Binder substitutions against a Bacillus ArsR-type protein

The target was an HTH arsR-type domain-containing protein from Bacillus, possibly one domain of it: MLRAFDLDIGFYTENIKVLELLGNPTRLSMVCKLITYGSLSVSDLSKKTKIPEDLIVQHLRKLTSGNIVISERMGKRLYCRIKDDKTIEIIKVLRLLS

The starting design was a minibinder of 78 residues: HELSEEELEEADRRLRLAARRFRILARFLERVQEAGGSREGIRAAEREAAESLAGLGPDLPRVRRLHDELMRVFVASD

Predicted structure:
Amino acid sequence: MLRAFDLDIGFYTENIKVLELLGNPTRLSMVCKLITYGSLSVSDLSKKTKIPEDLIVQHLRKLTSGNIVISERMGKRLYCRIKDDKTIEIIKVLRLLS
Amino acid sequence: HELSEEELEEADRRLRLAARRFRILARFLERVQEAGGSREGIRAAEREAAESLAGLGPDLPRVRRLHDELMRVFVASD
Repeated sequence: MLRAFDLDIGFYTENIKVLELLGNPTRLSMVCKLITYGSLSVSDLSKKTKIPEDLIVQHLRKLTSGNIVISERMGKRLYCRIKDDKTIEIIKVLRLLS
Repeated sequence: HELSEEELEEADRRLRLAARRFRILARFLERVQEAGGSREGIRAAEREAAESLAGLGPDLPRVRRLHDELMRVFVASD
């Protein structure tokens, strides 16, 4: 059993940030595609989401800052993937709201 | 190969609803944090979250279960 006063305030703040970042339809669409397909270039992610690349890059910066996504430059391309299972498990919790 | 207009509209609706629910959960955790361990504050936060999710009606036990599940996920993450 977890209680709010047993948790570090920074712990709450960081996780609130994750939920806020997922609270945007564009970012959530990007995250869902990365869960489905794994590592994708910016170009591939743009094609699969139907979102322009410049918007993909803007939202990718926010997702990276929030530790949801890792991006790496491989040659001329920027590839990104989900950082760890935390985001996947959070999305599973949302399914309990079905 | 291509989604119909109806399928695209439904997918978009589901995505917007999911995003809205994440915002509601974020606000809920903000209220719990602000309550500083106060039982009255936590209960108020739970009620607000249940009302905000009430496209399905108020469901305080469900909000409590969601909170427990989120905390398990957050604690399990390194």

The site was largely hydrophobic. From the binder's first helix, Phe22 reached among target Leu19, Leu22, Leu28, Ile90, Ile91 and Leu94, while binder Ala19 lay against target Gly23, Asn24 and Pro25, where a short loop enters a helix. Farther along, the first helix met target Tyr12, Thr13 and Ile16. The binder's third helix ran beside the target helix spanning Lys86 to Leu97. All structures and binding effects described here were computed, and none was measured. Each variant was built from and compared with the reference, meaning the best design up to that point.

Changing arginine 21 to tyrosine, in the first helix, tightened the predicted grip on the target. The arginine had rested against target Leu94 and Leu97, whereas the tyrosine held no consistent contact. The binder shifted, bringing its Leu25 against target Leu2 and Leu19 and its Phe28 against target Leu2, while its Ser77 left target Lys86. The benefit probably came from this repositioning, or from taking a charge away from two leucines. This variant became the reference.

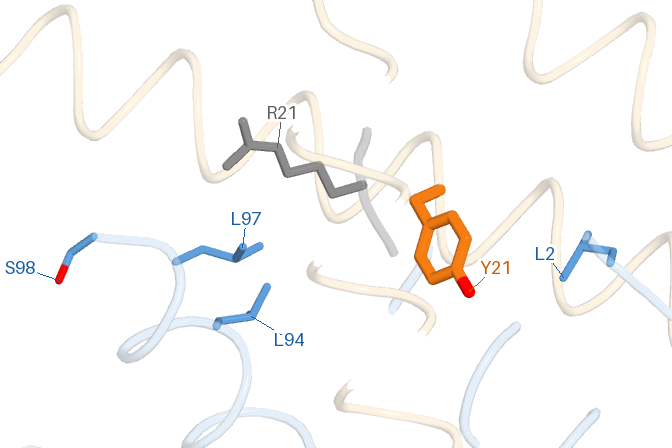
Arginine 21 to tyrosine, with the old side chain in gray, the new one in orange, and target Leu2, Leu94, Leu97 and Ser98 in blue. Here and below, any dashes link polar atoms that lie close in one sampled model; the text goes by what most predictions agree on, which may be fewer bonds.

Taken together, glutamate 46 to tyrosine in the second helix and histidine 67 to phenylalanine in the third appeared to disfavor binding in the prediction. The glutamate had touched target Arg3 and hydrogen-bonded to the backbone of target Ala4. The histidine had touched target Met1 and Leu2, with a hydrogen bond to the Met1 backbone. Neither replacement kept a stable contact, suggesting a weakened hold on the target's N-terminus, though the two effects could not be separated. Both were dropped.

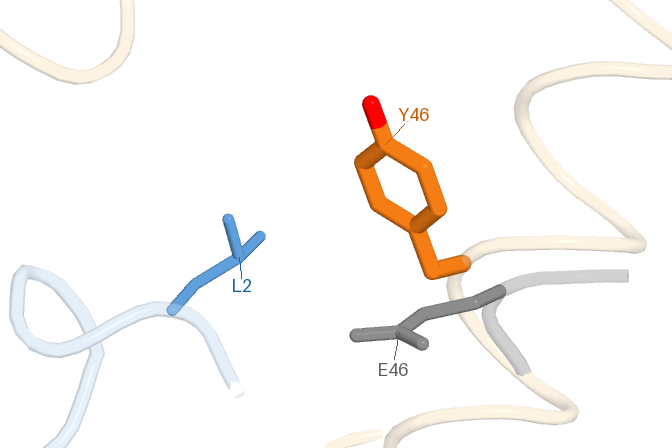
Glutamate 46 to tyrosine with target Leu2, the old binder overlaid on the new pose.

For leucine 29 to phenylalanine with leucine 66 to phenylalanine, the predicted effect was essentially nil. On the first helix, Phe29 kept target Tyr12 and Ile16 and added Phe11, Asn15 and Leu19. On the third, Phe66 kept target Leu94 and added Val93 and Leu97. The rings evidently fitted, but their wider reach brought no net advantage, and the leucines stayed.

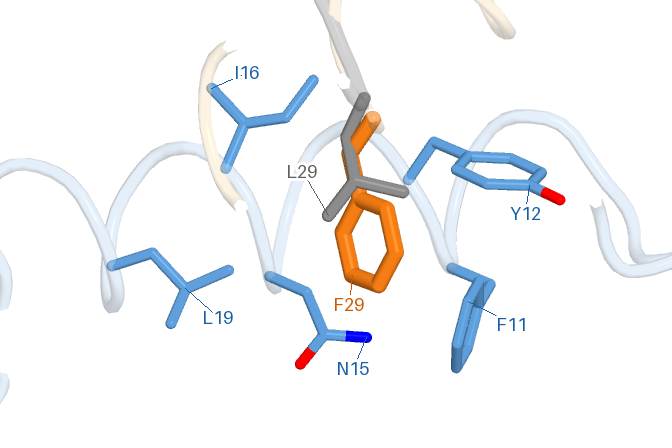
Leucine 29 to phenylalanine with target Phe11, Tyr12, Asn15, Ile16 and Leu19.

With alanine 19 to tyrosine and phenylalanine 22 to tyrosine, the modelled grip loosened. The binder took a different pose: its residue 19 left target Gly23, Asn24 and Pro25 for Ile16 and Glu20, and its residue 22 left most of the leucine-rich pocket to lie by target Tyr12, Ile16 and Leu19. Either bulk against the loop or a hydroxyl in a nonpolar pocket could have displaced the helix. The reference was unchanged.

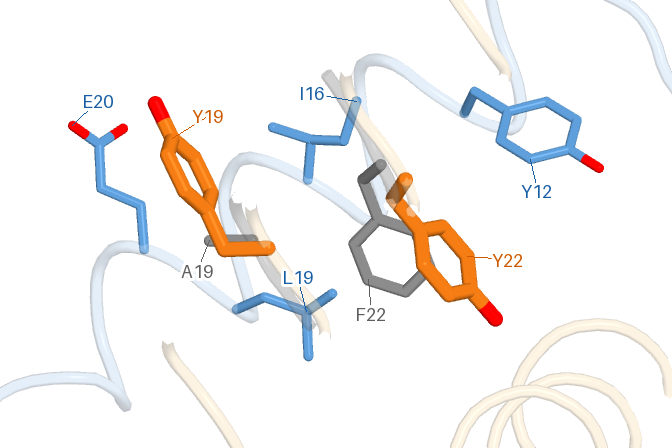
Phenylalanine 22 to tyrosine and alanine 19 to tyrosine with target Tyr12, Ile16, Leu19 and Glu20, the old binder overlaid on the new pose.

As a pair, alanine 18 to isoleucine and leucine 25 to proline were predicted to disfavor binding strongly. Binder residue 18 moved from target Leu94 to Leu19, and binder residue 25 from target Leu2 and Leu19 to Tyr12, as the pose shifted. Proline lacks the amide hydrogen needed for helical hydrogen bonding, so distortion of the first helix was a likely cause, although the larger isoleucine may have contributed. Neither was kept.

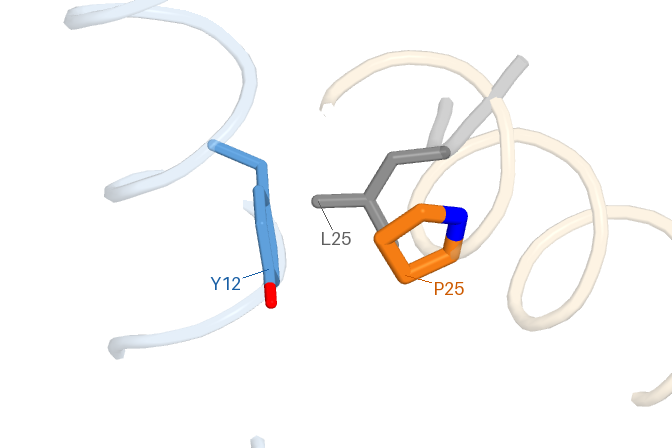
Leucine 25 to proline with target Tyr12, the old binder overlaid on the new pose.

Leucine 66 to alanine had no appreciable effect on computed binding. The shortened side chain touched target Leu97 instead of Leu94. Binder Arg14 and Arg62 also reached target Leu97, the latter with a hydrogen bond to its backbone, which may have compensated. Along with the earlier phenylalanine, this suggested that size mattered little at position 66. The reference retained leucine.

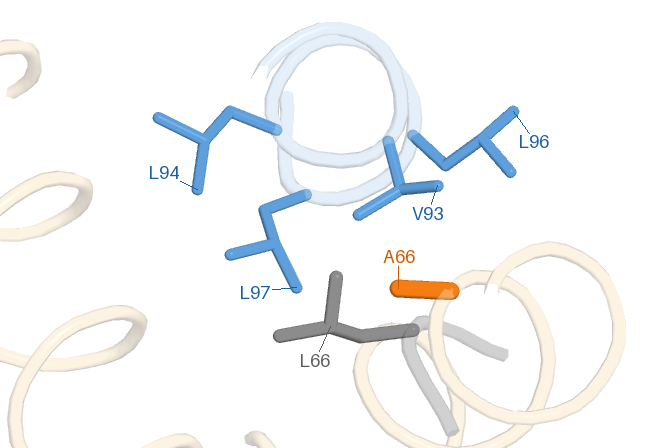
Leucine 66 to alanine with target Val93, Leu94, Leu96 and Leu97.

The variant combining alanine 26 to tyrosine with arginine 64 to aspartate had a looser predicted grip. On the first helix, Ala26 had sat against target Leu19 and Glu20, but the tyrosine lay by target Ile9, Tyr12 and Ile16 in a shifted pose. On the third helix, Asp64 lost the arginine's contact with target Met1. Crowding at position 26 was a plausible cause, which this pair could not establish. Both were set aside.

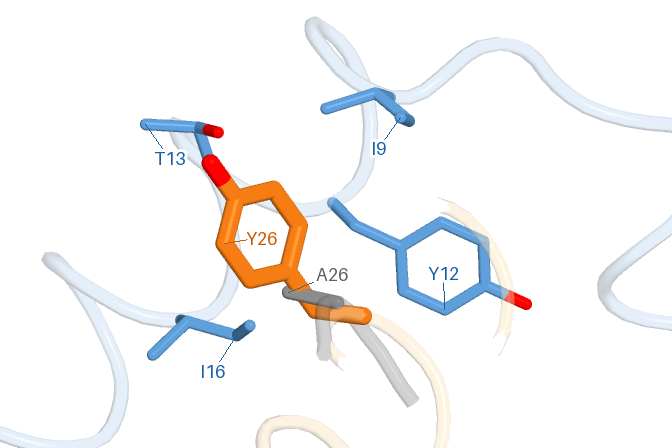
Alanine 26 to tyrosine with target Ile9, Tyr12, Thr13 and Ile16, the old binder overlaid on the new pose.

Taken together, leucine 70 to isoleucine and aspartate 78 to glutamine appeared to favor binding in the model. In the third helix, Leu70 had touched target Ile90, and the isoleucine reached target Val93 as well. The binder's terminal residue 78 only grazed target Phe11 before and after, while its Arg16 gained contact with target Pro25. The beta-branched side chain may have fitted the target helix better, or removing a negative charge may have helped. Both substitutions entered the reference.

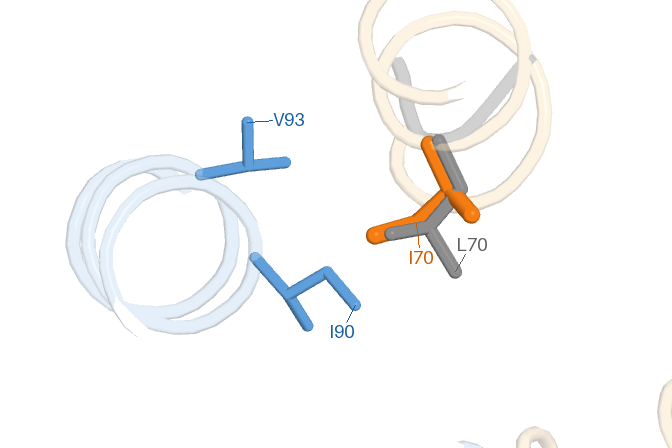
Leucine 70 to isoleucine with target Ile90 and Val93.

For alanine 19 to phenylalanine with isoleucine 70 to phenylalanine, the prediction was strongly unfavorable. Binder Phe70 added target Leu19 and Leu94 to the isoleucine's partners, but binder Phe19 abandoned the target's Gly23 loop for target Ile16 and Glu20. The pose shifted, and binder Leu15 and Arg16 came away from target Pro25. The resemblance to the Tyr19 variant pointed toward position 19, without clearing Phe70. The pair was discarded.

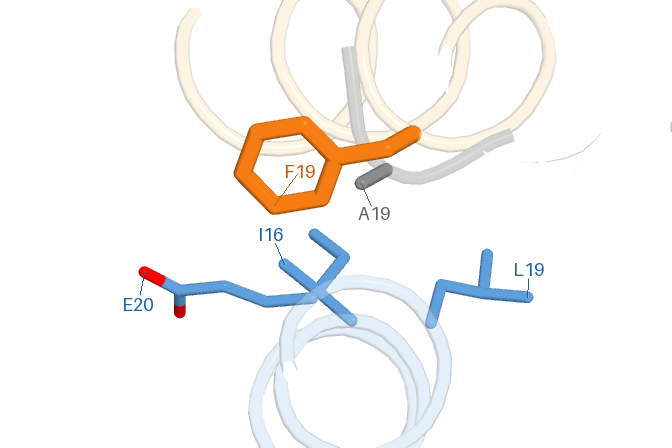
Alanine 19 to phenylalanine with target Ile16, Leu19 and Glu20, the old binder overlaid on the new pose.

Alanine 19 to histidine loosened the computed grip. The histidine lay by target Leu19 and Glu20 instead of the loop, and the binder again shifted, its Leu15 losing target Pro25 and Ser29. A change at position 19 was thus enough to move the binder, probably because a ring could not fit where the methyl group had been. Alanine was retained.

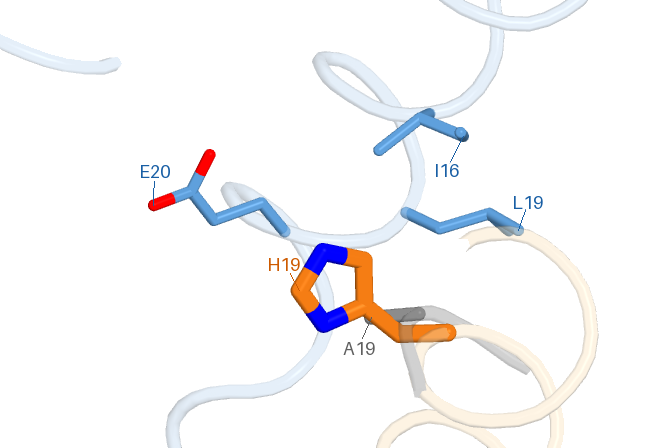
Alanine 19 to histidine with target Ile16, Leu19 and Glu20, the old binder overlaid on the new pose.

Taken on its own, alanine 19 to valine was predicted to disfavor binding. Valine likewise exchanged the loop for target Leu19 and Glu20, with a similar shift and the same losses at binder Leu15. Even a modest nonpolar enlargement therefore seemed too much. Valine is also a poorer helix former than alanine, but lack of room best fitted all the replacements tried here. The reference stood.

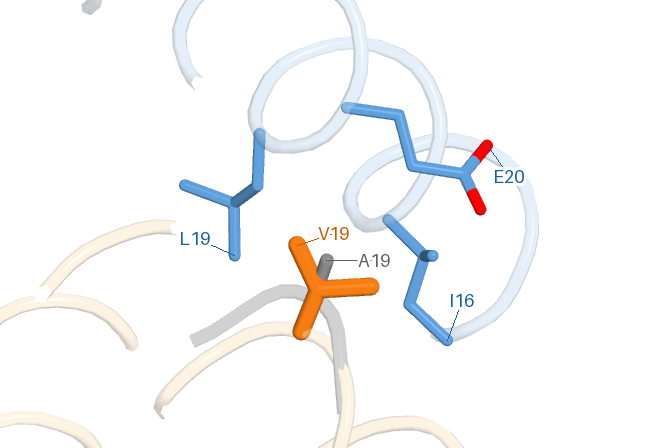
Alanine 19 to valine with target Ile16, Leu19 and Glu20, the old binder overlaid on the new pose.

Alanine 26 to methionine was strongly unfavorable for predicted binding. The binder adopted a different pose, with the methionine against target Tyr12, Thr13 and Ile16 rather than Leu19 and Glu20. Since even a flexible side chain was not accommodated in place, the first helix probably approached the target too closely here to allow extra bulk. The substitution was not kept.

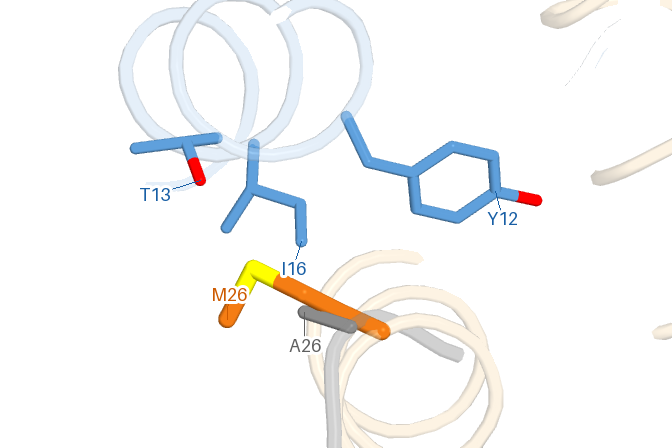
Alanine 26 to methionine with target Tyr12, Thr13 and Ile16, the old binder overlaid on the new pose.

When alanine 26 to tyrosine was paired with valine 73 to lysine, the modelled grip loosened greatly. This time the tyrosine stayed by target Leu19 and Glu20 and added Ile16, yet the pose shifted and binder Gln33 lost its hydrogen bond to target Thr13. In the third helix, Val73 had touched target Glu89, but the lysine found no lasting partner despite its complementary charge. Bulk at position 26 was again suspect, though the lysine may have added to the loss. Neither went forward.

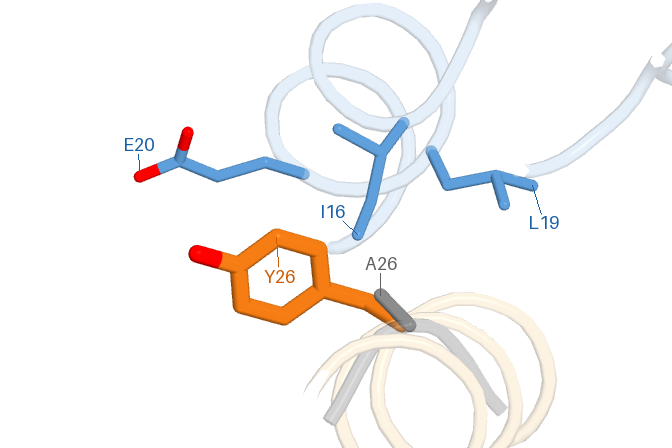
Alanine 26 to tyrosine with target Ile16, Leu19 and Glu20.

By itself, arginine 16 to aspartate appeared binding-neutral in the prediction. This first-helix arginine had leaned on target Pro25, which the aspartate only brushed. Binder Leu15 also lost that proline, while binder Arg14 and Arg62 gained contacts with target Leu97. Tolerance of a charge reversal suggested that position 16 was peripheral. The reference kept arginine.

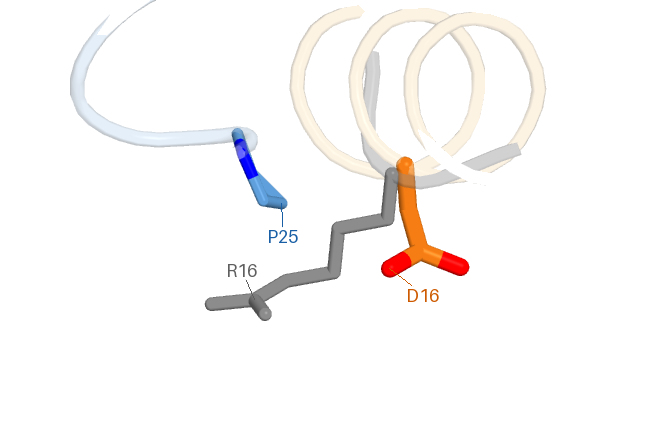
Arginine 16 to aspartate with target Pro25.

For arginine 23 to glutamine with phenylalanine 74 to leucine, the predicted effect was favorable. In the first helix, Gln23 preserved the arginine's hydrogen bond to the backbone of target Gly23. In the third, Leu74 kept target Phe11, Asn15, Lys86 and Ile90 but no longer reached Leu19. Binder Leu29 gained target Phe11, and binder Arg62 hydrogen-bonded to the backbone of target Leu97. The smaller leucine may have let its neighbors settle, or the shorter, neutral glutamine may have made the same bond at less cost; the contacts did not distinguish these. Both joined the reference.

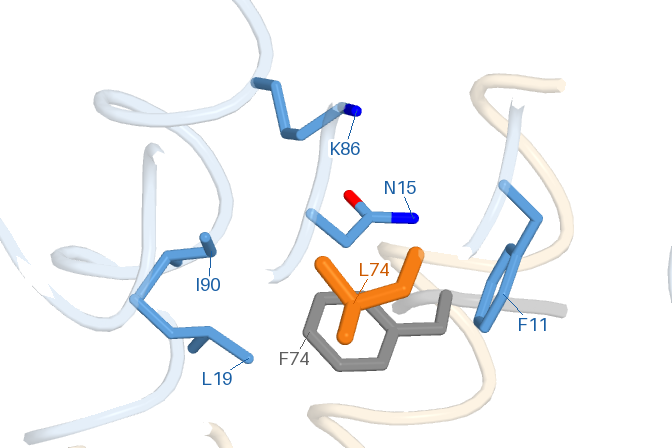
Phenylalanine 74 to leucine with target Phe11, Asn15, Leu19, Lys86 and Ile90.

With glutamate 30 to isoleucine and arginine 62 to isoleucine, the predicted grip became far looser. Glu30, in the first helix, had sat near the like charge of target Glu20, whereas Ile30 touched target Ile9 in a shifted pose. Ile62, in the third helix, lost the arginine's contact and hydrogen bond with target Leu97. Any relief of repulsion was apparently outweighed, perhaps by that loss or by a new hydrophobic patch drawing the helix out of position. The pair was rejected.

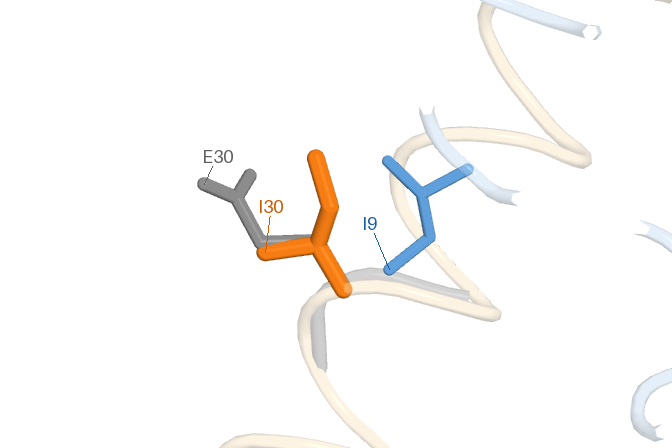
Glutamate 30 to isoleucine with target Ile9, the old binder overlaid on the new pose.

In combination, phenylalanine 22 to leucine and leucine 29 to alanine were computed to disfavor binding strongly. Binder Leu22 still met target Leu22, Leu28 and Leu94 but fell short of Leu19 and Ile90. Binder Ala29 kept target Tyr12 and Ile16 but lost Phe11. Both substitutions removed hydrophobic volume from the first helix, probably leaving the interface underfilled, and their shares were not separated. Neither was adopted.

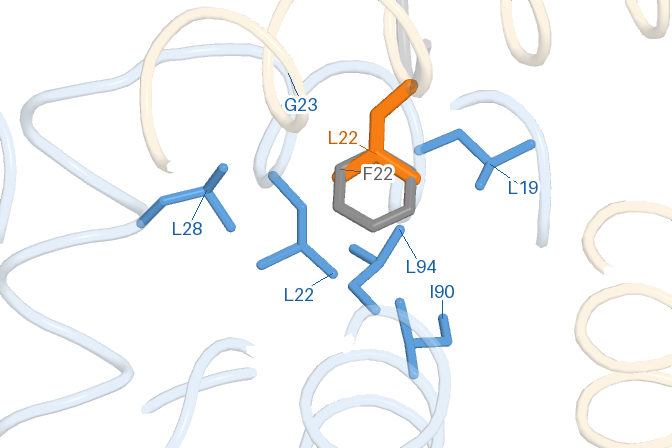
Phenylalanine 22 to leucine with target Leu19, Leu22, Gly23, Leu28, Ile90 and Leu94.

The best design overall carried arginine 21 to tyrosine, arginine 23 to glutamine, leucine 70 to isoleucine, phenylalanine 74 to leucine and aspartate 78 to glutamine. Its predicted binding was far better than that of the start, and its interface was modelled with confidence.

Its sequence was: HELSEEELEEADRRLRLAARYFQILARFLERVQEAGGSREGIRAAEREAAESLAGLGPDLPRVRRLHDEIMRVLVASQ

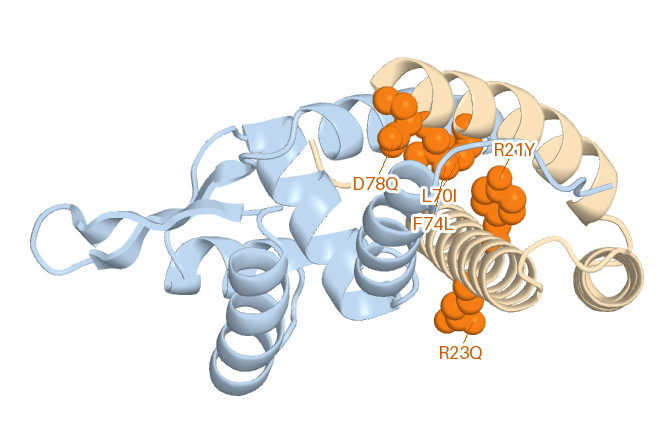
The whole final complex, with the target in pale blue, the binder in pale orange, and side chains that differ from the start as orange spheres.

The predictions favored a first helix lying close against the target, with small residues where the surfaces met and larger hydrophobic ones where there was room. That meant alanine at binder position 19, against the target's Gly23 loop, and at 26, against target Leu19 and Glu20. Between them, binder Phe22 filled the leucine-rich pocket, with binder Leu25 and Leu29 covering nearby hydrophobic surface. Tyrosine was preferred to arginine at binder position 21, and glutamine sufficed for the hydrogen bond from position 23. On the third helix, the favored design used medium aliphatic residues, Ile70 and Leu74, around target Ile90, although each arrived with a second substitution.

The predictions argued against enlarging binder positions 19 or 26 and, on the evidence of paired changes, against placing proline in the first helix, shrinking positions 22 and 29 together, or replacing the polar pairs Glu46 and His67 or Glu30 and Arg62 with aromatic or aliphatic residues. Binder positions 16 and 66 were tolerant. Added bulk and extra contacts did not by themselves improve predicted binding, which seemed to depend more on keeping the first helix seated.